Sequence variants of an antibody Fv modelled against a DUF5069 domain-containing protein

The target was a bacterial DUF5069 domain-containing protein, a member of a family whose function is not established. The sequence used may represent one domain of the full protein.

Target sequence: MTHAPAPDLRTAFPRAGRVKLGDFVWIARLADKVRAQQAGTIGDYTAYCEVSHGFLERCGVTPEVFTALIRSGASDEELVRYFAMHVDPQRRDAANRWVLVDNAEDLREQEREEGEPPA

The site considered here combined helical and loop segments. The helical part comprised E50 and H53 together with a stretch from N103 to E113 that included E105, D106, R108, E109, Q110 and R112. Loop residues L9 to F13, I42 to C49 and E116 lay around it. The surface was largely acidic, although R108 and R112 placed positive charge among the carboxylates.

The binder was an antibody Fv, with its heavy chain (HC) and light chain (LC) numbered sequentially from the first residue of each. The starting design had no confidently predicted pose, so none of its contacts could be described with assurance.

Starting design: VH: EVQLVESGGGLVQPGGSLRLSCAASGYSFSAYNMNWVRQAPGKGLEWVGMIYHSSGTARYNQKFKDRFTISVDKSKNTLYLQMNSLRAEDTAVYYCARRKPRGADNHFAYWGQGTLVTVSS VL: DIQMTQSPSSLSASVGDRVTITCRASKTVFYFLAWYQQKPGKAPKLLIYSDNKVSSGVPSRFSGSGSGTDFTLTISSLQPEDFATYYCQQHRYRTRTFGQGTKVEIK

Backbone model:
């Protein structure tokens, strides 16, 4: 299976943080940003922002491991499989809550900006 | 272009109150969090607080949270800082500030010119 | 509660010098560090954010580096317009904190 192409985040938006891959929020957005970083097309986005660090920490997955998965060409399906295998439901639920509840206001700001044309 | 213009500064006695305004233009006001930052004469920068525009929820530097209130008026594209129980150490230039689009949060790419508040008897 | 400590508090340098300013965070901020330039009577200007991303319109002689707790702003060849005060700022946490500033003066 070929890896997913890197998005160009200089001209497009990453997937929204509430978009799920498998039972996990945030992974879709993080994958877009890390793929773009490796391709040199991330623009002003930061791959491992504060929300990303908190999400991964609760999952027990390091940024180094996630970067390695993306560098190896992992597809969205392979990311789903990795997280489903390595992150128990209690950790998953805590990570999802970190994004959807603890960072709800930041998530709403991202959604409002990315639903509007750039200024 | 993005423009931020502060106003409402001036001379006020200790114990007094003052409301600062920041008029915003050149962007979708509701899409961005807004911040207040101050600078006492000859001193460094100090973050005062921020407001999530869409929800109206504010967060404060703990130093100020009992005396200062941040709010927005969506119909006027204006950010406010209400300052109560003012002290001499509140003398400073007050700036409003906003982050870059598409980027990491919590940095300040756009600044107004500032408005001076002097607290003196 | 993150404290940001800059070094030095001031320095004197000549046009053409390489200038290095450091910033230390009391806890890791990973790479969420910004640098600002401020001239007297003016608002701060963002130079660098997210450690090493250069803001639009900033000359290439400015660069940022470091990670975690220790960060550096470098001006590779100081120009007359670079005499100013420089501030670091962590932008990892919702409570934003600035360093105390470093004044760069003409020798």
């Amino acid at each position: 299976m070929t890896h997913a192409p890197a998005p160009d985040l200089r001209t497009a938006f990453p997937r929204a943080g509430r978009v799920k891959l498998g039972d996990f929020v945030w992974i879709a957005r993080l994958a877009d940003k890390v793929r773009a970083q490796q391709a040199g097309t991330i623009g002003d986005y930061t791959a491992y922002c504060e929300v990303s660090h908190g999400f991964l920490e609760r999952c027990g997955v390091t940024p180094e491991v996630f970067t390695a998965l993306i560098r190896s060409g992992a597809s969205d399906e392979e990311l789903v499989r990795y997280f489903a295998m390595h992150v128990d439901p209690q950790r998953r639920d805590a990570a999802n809550r970190w994004v959807l509840v603890d960072n709800a206001e930041d998530l709403r700001e991202q959604e409002r900006e990315e639903g509007e044309p750039p200024a | 272009e993005v423009q931020l213009v502060e106003s409402g500064g001036g001379l006020v006695q200790p114990g007094g109150s003052l409301r600062l305004s920041c008029a915003a233009s050149g962007y979708s006001f509701s899409a961005y969090n807004m911040n207040w930052v101050r600078q006492a004469p000859g001193k460094g920068l100090e973050w005062v607080g921020m407001i999530y525009h869409s929800s109206g929820t504010a967060r404060y530097n703990q130093k100020f949270k009992d005396r200062f209130t941040i709010s927005v008026d969506k119909s006027k594209n204006t950010l406010y800082l209400q300052m109560n129980s003012l002290r001499a150490e509140d003398t400073a230039v007050y700036y409003c500030a906003r982050r870059k689009p598409r980027g990491a949060d919590n940095h300040f790419a756009y600044w107004g010119q500032g408005t001076l508040v002097t607290v003196s008897s | 509660d993150i404290q940001m400590t800059q070094s030095p508090s001031s320095l004197s340098a000549s046009v053409g010098d390489r200038v290095t300013i450091t910033c230390r965070a009391s806890k890791t901020v990973f790479y969420f560090l910004a640098w600002y330039q401020q001239k007297p009577g003016k608002a701060p200007k963002l130079l660098i954010y997210s450690d090493n991303k250069v803001s639009s319109g900033v000359p290439s002689r400015f660069s940022g580096s470091g990670s975690g707790t220790d960060f550096t702003l470098t001006i590779s060849s100081l120009q007359p317009e670079d005499f100013a005060t420089y501030y670091c700022q962590q932008h990892r946490y919702r409570t934003r904190t600035f360093g105390q500033g470093t004044k760069v003066e003409i020798k």

All structures and binding outcomes described here were computed, and are best read as reasonable guesses from a model rather than as measurements. Each variant was built on the running best and compared with it.

The first variant carried the mutation LC R94K in CDR-L3. No dependable contact could be assigned to the original R94. The variant scored far above the starting design and became the running best. In its predicted pose, LC K94 packed against target E50, hydrogen-bonded to N103 and formed a salt bridge with D106. A positive charge suits these acidic neighbours, but arginine carries one too, so charge alone does not explain the difference.

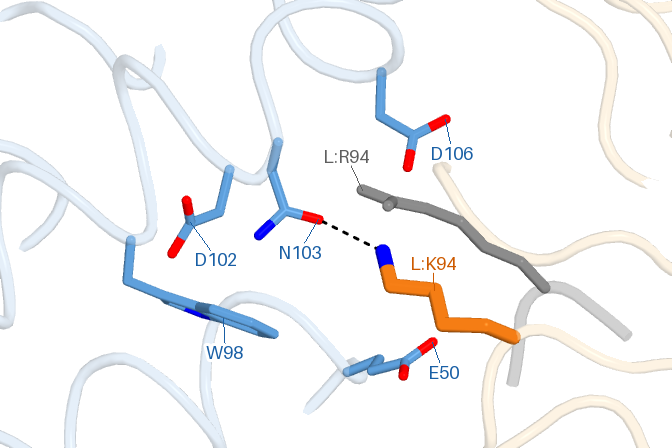
Close-up of LC R94K near target residues E50, N103 and D106, with the old side chain in gray, the new one in orange and the target's residues in blue. Each close-up shows one of several predicted models, with close polar atoms joined by dashes; the description keeps to bonds found in a majority of the models.

Two heavy-chain mutations were then combined, A31S in CDR-H1 and S55M in CDR-H2. HC A31 had packed against target R112 and E113, while HC S55 had hydrogen-bonded to E105. The pair ranked lower than the running best, which was retained. S31 made only marginal contact with the helix, and M55 packed on E105 and R108 without the hydrogen bond. HC S30 gained a backbone hydrogen bond to R112 and HC T57 packed on E105, but HC Y52 no longer packed on E109. Methionine's inability to replace serine's polar contact may have contributed, though the two mutations were not separated.

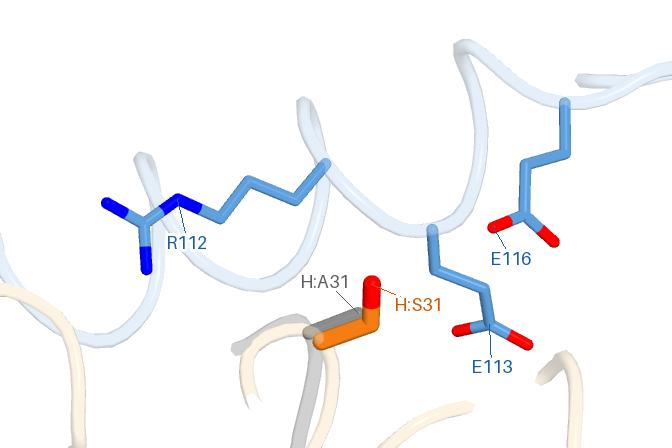
Close-up of HC A31S near target residues R112, E113 and E116.

HC A31D tested an acidic side chain at the same CDR-H1 position, where alanine packed on target R112 and E113. The variant scored far below the running best, which stayed in place. No confident pose remained from which to read new contacts. Negative charge placed close to E113 was probably unfavourable, even with R112 nearby.

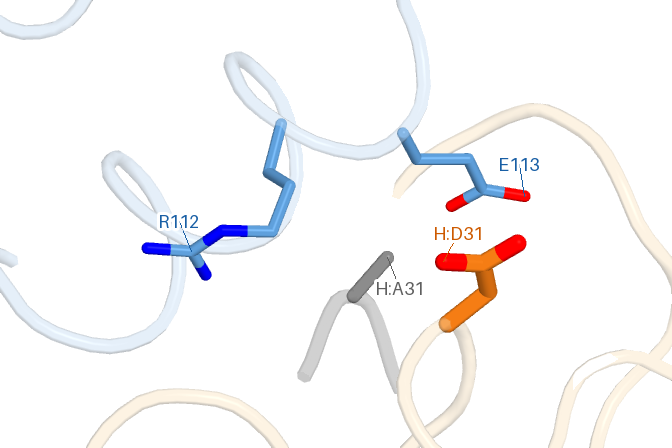
Close-up of HC A31D near target residues R112 and E113.

In CDR-H2, HC Y52F removed only a hydroxyl group. Y52 had packed on target E105, D106 and E109 and had hydrogen-bonded to D106. Despite the small change, the variant ranked far lower, and Y52 was kept. The predicted complex was no longer well defined. Phenylalanine retains the aromatic ring but cannot form the side-chain hydrogen bond, which suggests that the polar contact with D106 mattered.

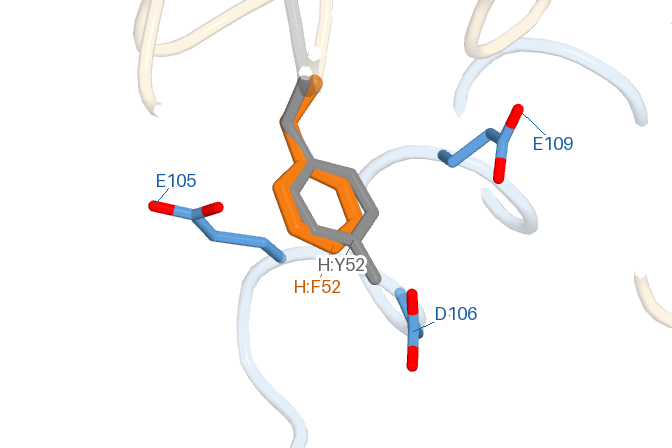
Close-up of HC Y52F near target residues E105, D106 and E109.

HC S55E replaced the small CDR-H2 serine that hydrogen-bonded to target E105 with a longer, acidic residue. Its score fell far below that of the running best, so the serine was retained. The model gave no reliable placement for E55. Repulsion between the introduced carboxylate and E105 is a likely reason.

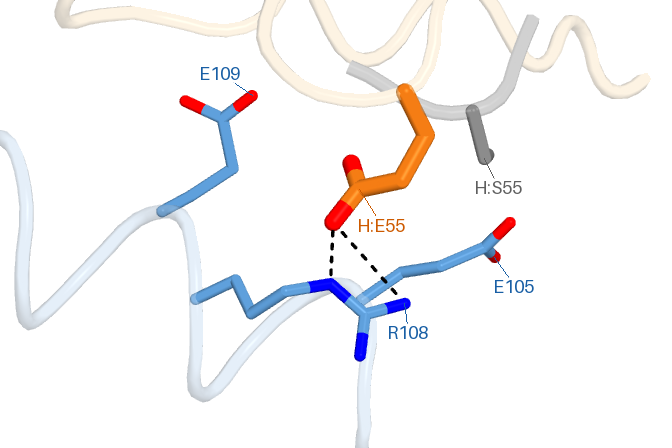
Close-up of HC S55E near target residues E105, R108 and E109.

The next variant joined HC Y32P in CDR-H1 with HC T57S in CDR-H2. Y32 had packed on and hydrogen-bonded to target E113, and T57 had hydrogen-bonded to E105. The variant ranked level with the running best and was not carried forward. P32 made only slight contact with E109 and E113, and S57 only slight contact with E105. HC A31 also lost its packing on R112 and E113, as did LC S50 its hydrogen bond to T46. The listed contacts do not explain why so many losses carried so little predicted cost.

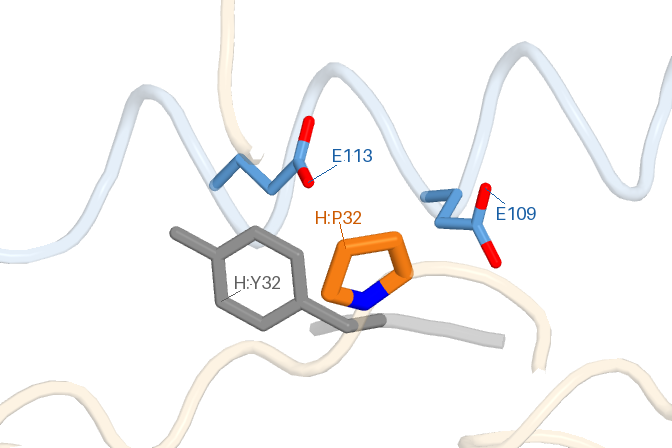
Close-up of HC Y32P near target residues E109 and E113.

HC S54G in CDR-H2 was paired with HC D105G in CDR-H3. S54 had made only slight contact with target E105, whereas D105 had hydrogen-bonded to T46. Together the mutations scored far below the running best, which remained unchanged. Neither glycine had a confidently predicted position. Glycine offers no side chain to replace the D105 hydrogen bond, a plausible contribution to the result, but the pair leaves each mutation's share unresolved.

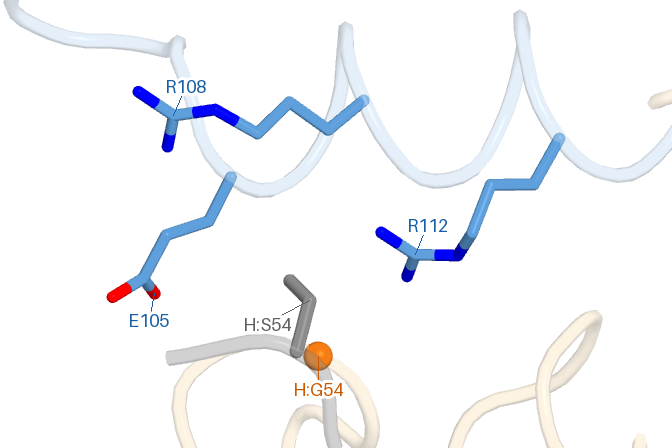
Close-up of HC S54G near target residues E105, R108 and R112.

Another double variant combined HC A31D with HC P101S in CDR-H3. A31 packed on target R112 and E113, while P101 lay near E113 with little contact. The variant ranked far lower, leaving the running best as it was. No trustworthy new contacts could be assigned. The result agreed with that of A31D alone, where added negative charge near E113 was the suspected problem, and it left the effect of P101S unknown.

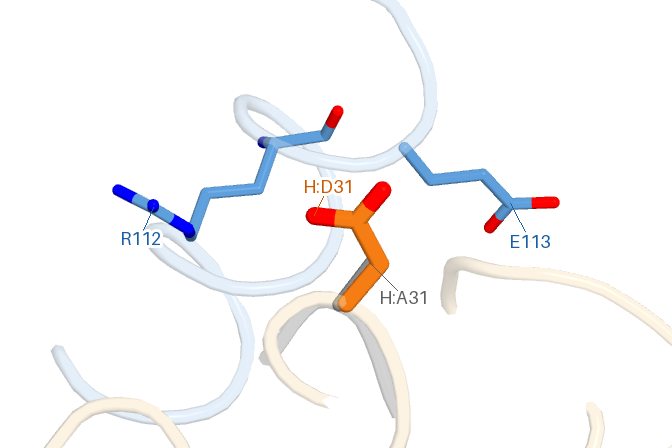
Close-up of HC A31D, with the variant laid onto the earlier design's pose, near target residues R112 and E113.

HC P101Y was examined by itself. The proline it replaced made only slight contact with target E113. The variant nevertheless scored far below the running best, and P101 was retained. Its binding pose was not confidently predicted. Tyrosine is much larger than proline and may not have been accommodated, although the sparse original contacts do not establish this.

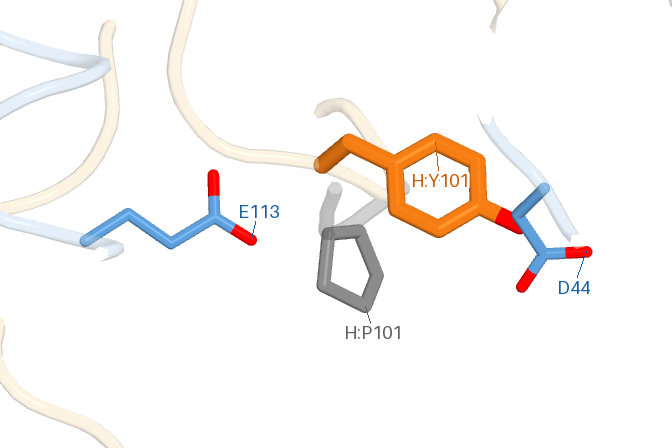
Close-up of HC P101Y, with the variant laid onto the earlier design's pose, near target residues D44 and E113.

HC Y52E was combined with LC R92H. Y52 packed on target E105, D106 and E109 and hydrogen-bonded to D106, whereas LC R92 made slight contact with E50 and E57. This variant ranked far below the running best, and neither mutation was adopted. Neither new residue had a dependable pose. A carboxylate at HC 52 would face three acidic target residues, so repulsion probably contributed, but the role of R92H cannot be isolated.

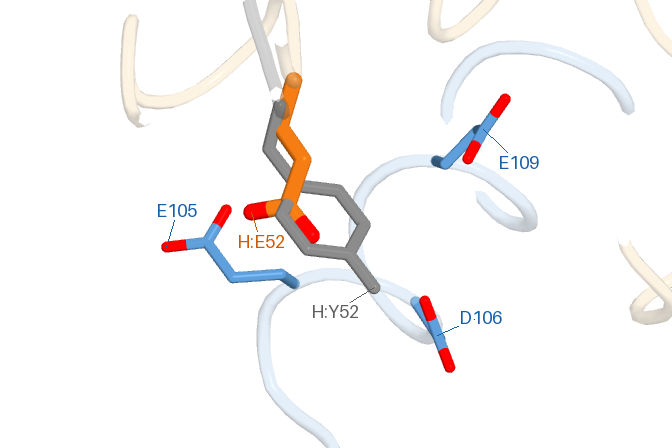
Close-up of HC Y52E near target residues E105, D106 and E109.

HC S30T and HC P101S made up the following variant. S30 lay close to target R112 and P101 close to E113, both with little contact. The score was far below that of the running best, which was kept. No confident interface was predicted. Contacts this slight do not explain so large a drop, and the two mutations cannot be told apart.

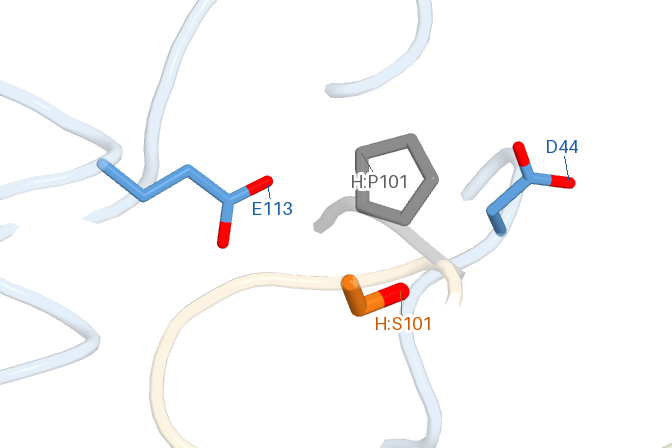
Close-up of HC P101S, with the variant laid onto the earlier design's pose, near target residues D44 and E113.

HC S54A was tested together with LC F32Y in CDR-L1. S54 made slight contact with target E105, while LC F32 packed on C49, E50 and H53. The pair ranked far lower than the running best, and both original residues were retained. The predicted pose was again uncertain. Both substitutions were modest, and the contacts do not show which was responsible or why.

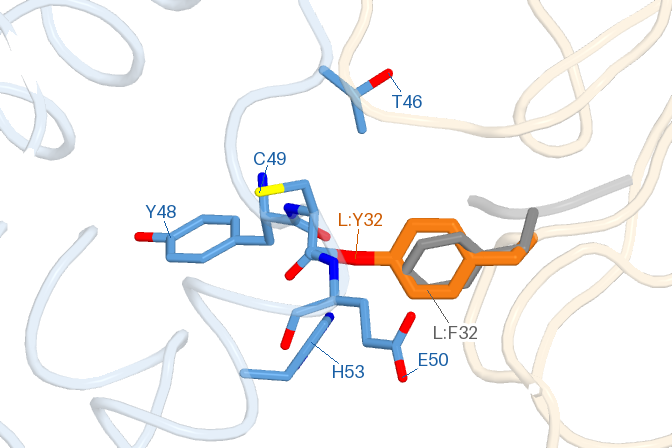
Close-up of LC F32Y near target residues T46, Y48, C49, E50 and H53.

Two CDR-L3 mutations, LC R92F and LC K94H, were introduced together. R92 had only brushed target E50 and E57, while K94 had packed on E50, hydrogen-bonded to N103 and formed a salt bridge with D106. The variant scored above the running best and replaced it. F92 packed on C49, E50 and H53, while H94 kept only a hydrogen bond to D106. LC F30 gained packing on H53, and LC F32 shifted its packing from E50 and H53 to T46 and Y48. The new aromatic packing by F92 may have offset the contacts lost at position 94, though the gain belonged to the pair.

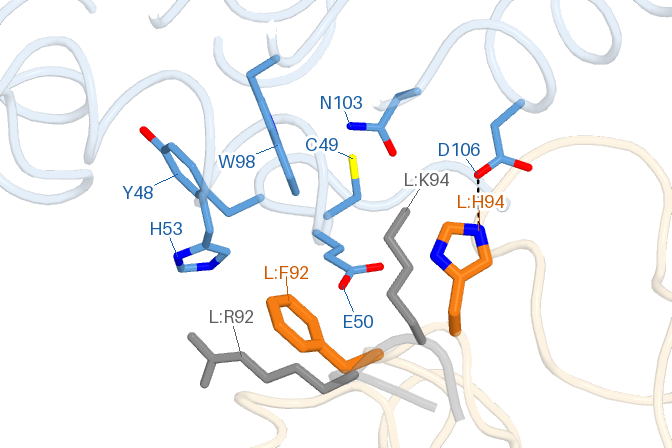
Close-up of LC K94H and LC R92F near target residues C49, E50, H53, N103 and D106.

With F92 in place, LC F32D was combined with LC H94K. F32 now packed on target T46, Y48 and C49, and H94 hydrogen-bonded to D106. The variant ranked higher than its predecessor and became the running best, carrying D32, F92 and K94. K94 formed salt bridges with E50 and D106 and hydrogen-bonded to N103, whereas D32 made only slight contact with T46 and C49. Elsewhere, HC A104 gained a backbone-to-backbone hydrogen bond with D44, and LC Y49 packed on D44. Lysine's positive charge between two acidic residues offers a likely reason, but the contribution of F32D was not isolated.

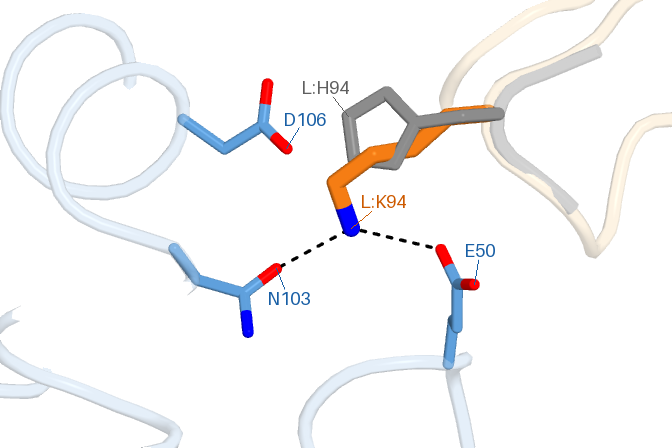
Close-up of LC H94K near target residues E50, N103 and D106.

HC S30H and HC Y32V altered two CDR-H1 positions at once. S30 had packed on target R112, and Y32 had packed on and hydrogen-bonded to E113. The outcome was indistinguishable from the running best, so the mutations were not carried forward. H30 held no steady contact with the target, and V32 made only slight contact with E109 and E113. The contacts do not explain why these losses left the predicted ranking essentially unchanged.

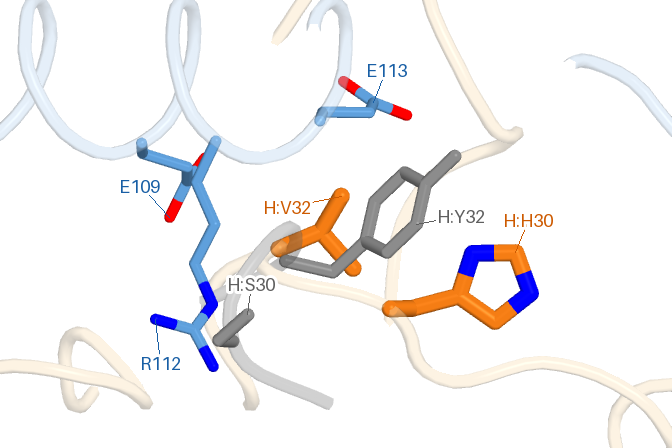
Close-up of HC Y32V and HC S30H near target residues E109, R112 and E113.

The overall best design was therefore the one carrying LC F32D, R92F and R94K, with the heavy chain unchanged from the start. It ranked far above the starting design, and its interface was confidently predicted.

Final design: VH: EVQLVESGGGLVQPGGSLRLSCAASGYSFSAYNMNWVRQAPGKGLEWVGMIYHSSGTARYNQKFKDRFTISVDKSKNTLYLQMNSLRAEDTAVYYCARRKPRGADNHFAYWGQGTLVTVSS VL: DIQMTQSPSSLSASVGDRVTITCRASKTVFYDLAWYQQKPGKAPKLLIYSDNKVSSGVPSRFSGSGSGTDFTLTISSLQPEDFATYYCQQHFYKTRTFGQGTKVEIK

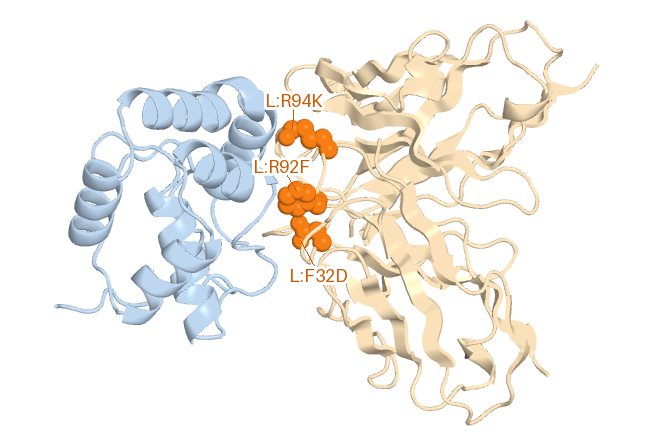
The whole final complex, with the target in pale blue, the binder in pale orange and the side chains that differ from the start shown as orange spheres.

Taken together, the predictions favored a binder that met this acidic surface with positive charge, hydrogen-bonding groups and a few well-placed aromatic side chains. At LC 94, lysine was the preferred choice, reaching target E50, N103 and D106; histidine appeared in one improved pair, but the return to lysine accompanied a further gain. At LC 92, phenylalanine was favored for packing on C49, E50 and H53, with the reservation that it arrived alongside another mutation. LC 32 was less clear: aspartate was accepted once F92 was present, whereas tyrosine had appeared in a failed pair before that change.

On the heavy chain, the predictions favored tyrosine at 52, where both the ring and the hydroxyl appeared useful, and a small hydroxyl-bearing serine at 55 to meet E105. Position 31 favored a small, uncharged alanine. Acidic residues at 31, 52 and 55 were best avoided near the target's own carboxylates, although the evidence at 52 came from a pair. Proline at 101 was also worth keeping: tyrosine fared badly alone, and serine did so in two combinations. Changes at 54 failed only in pairs, so serine there is a cautious preference. HC 32 appeared more tolerant, since proline and valine each appeared in pairs that held their rank.

Several contacts in the final model were never tested by mutation. HC R99 and K100 formed salt bridges with target E113 and D44, respectively, HC R102 hydrogen-bonded to the backbone of A12, and HC N33 hydrogen-bonded to E109. These agree with the general preference for basic and polar side chains here, and keeping them would be the prudent course suggested by the model.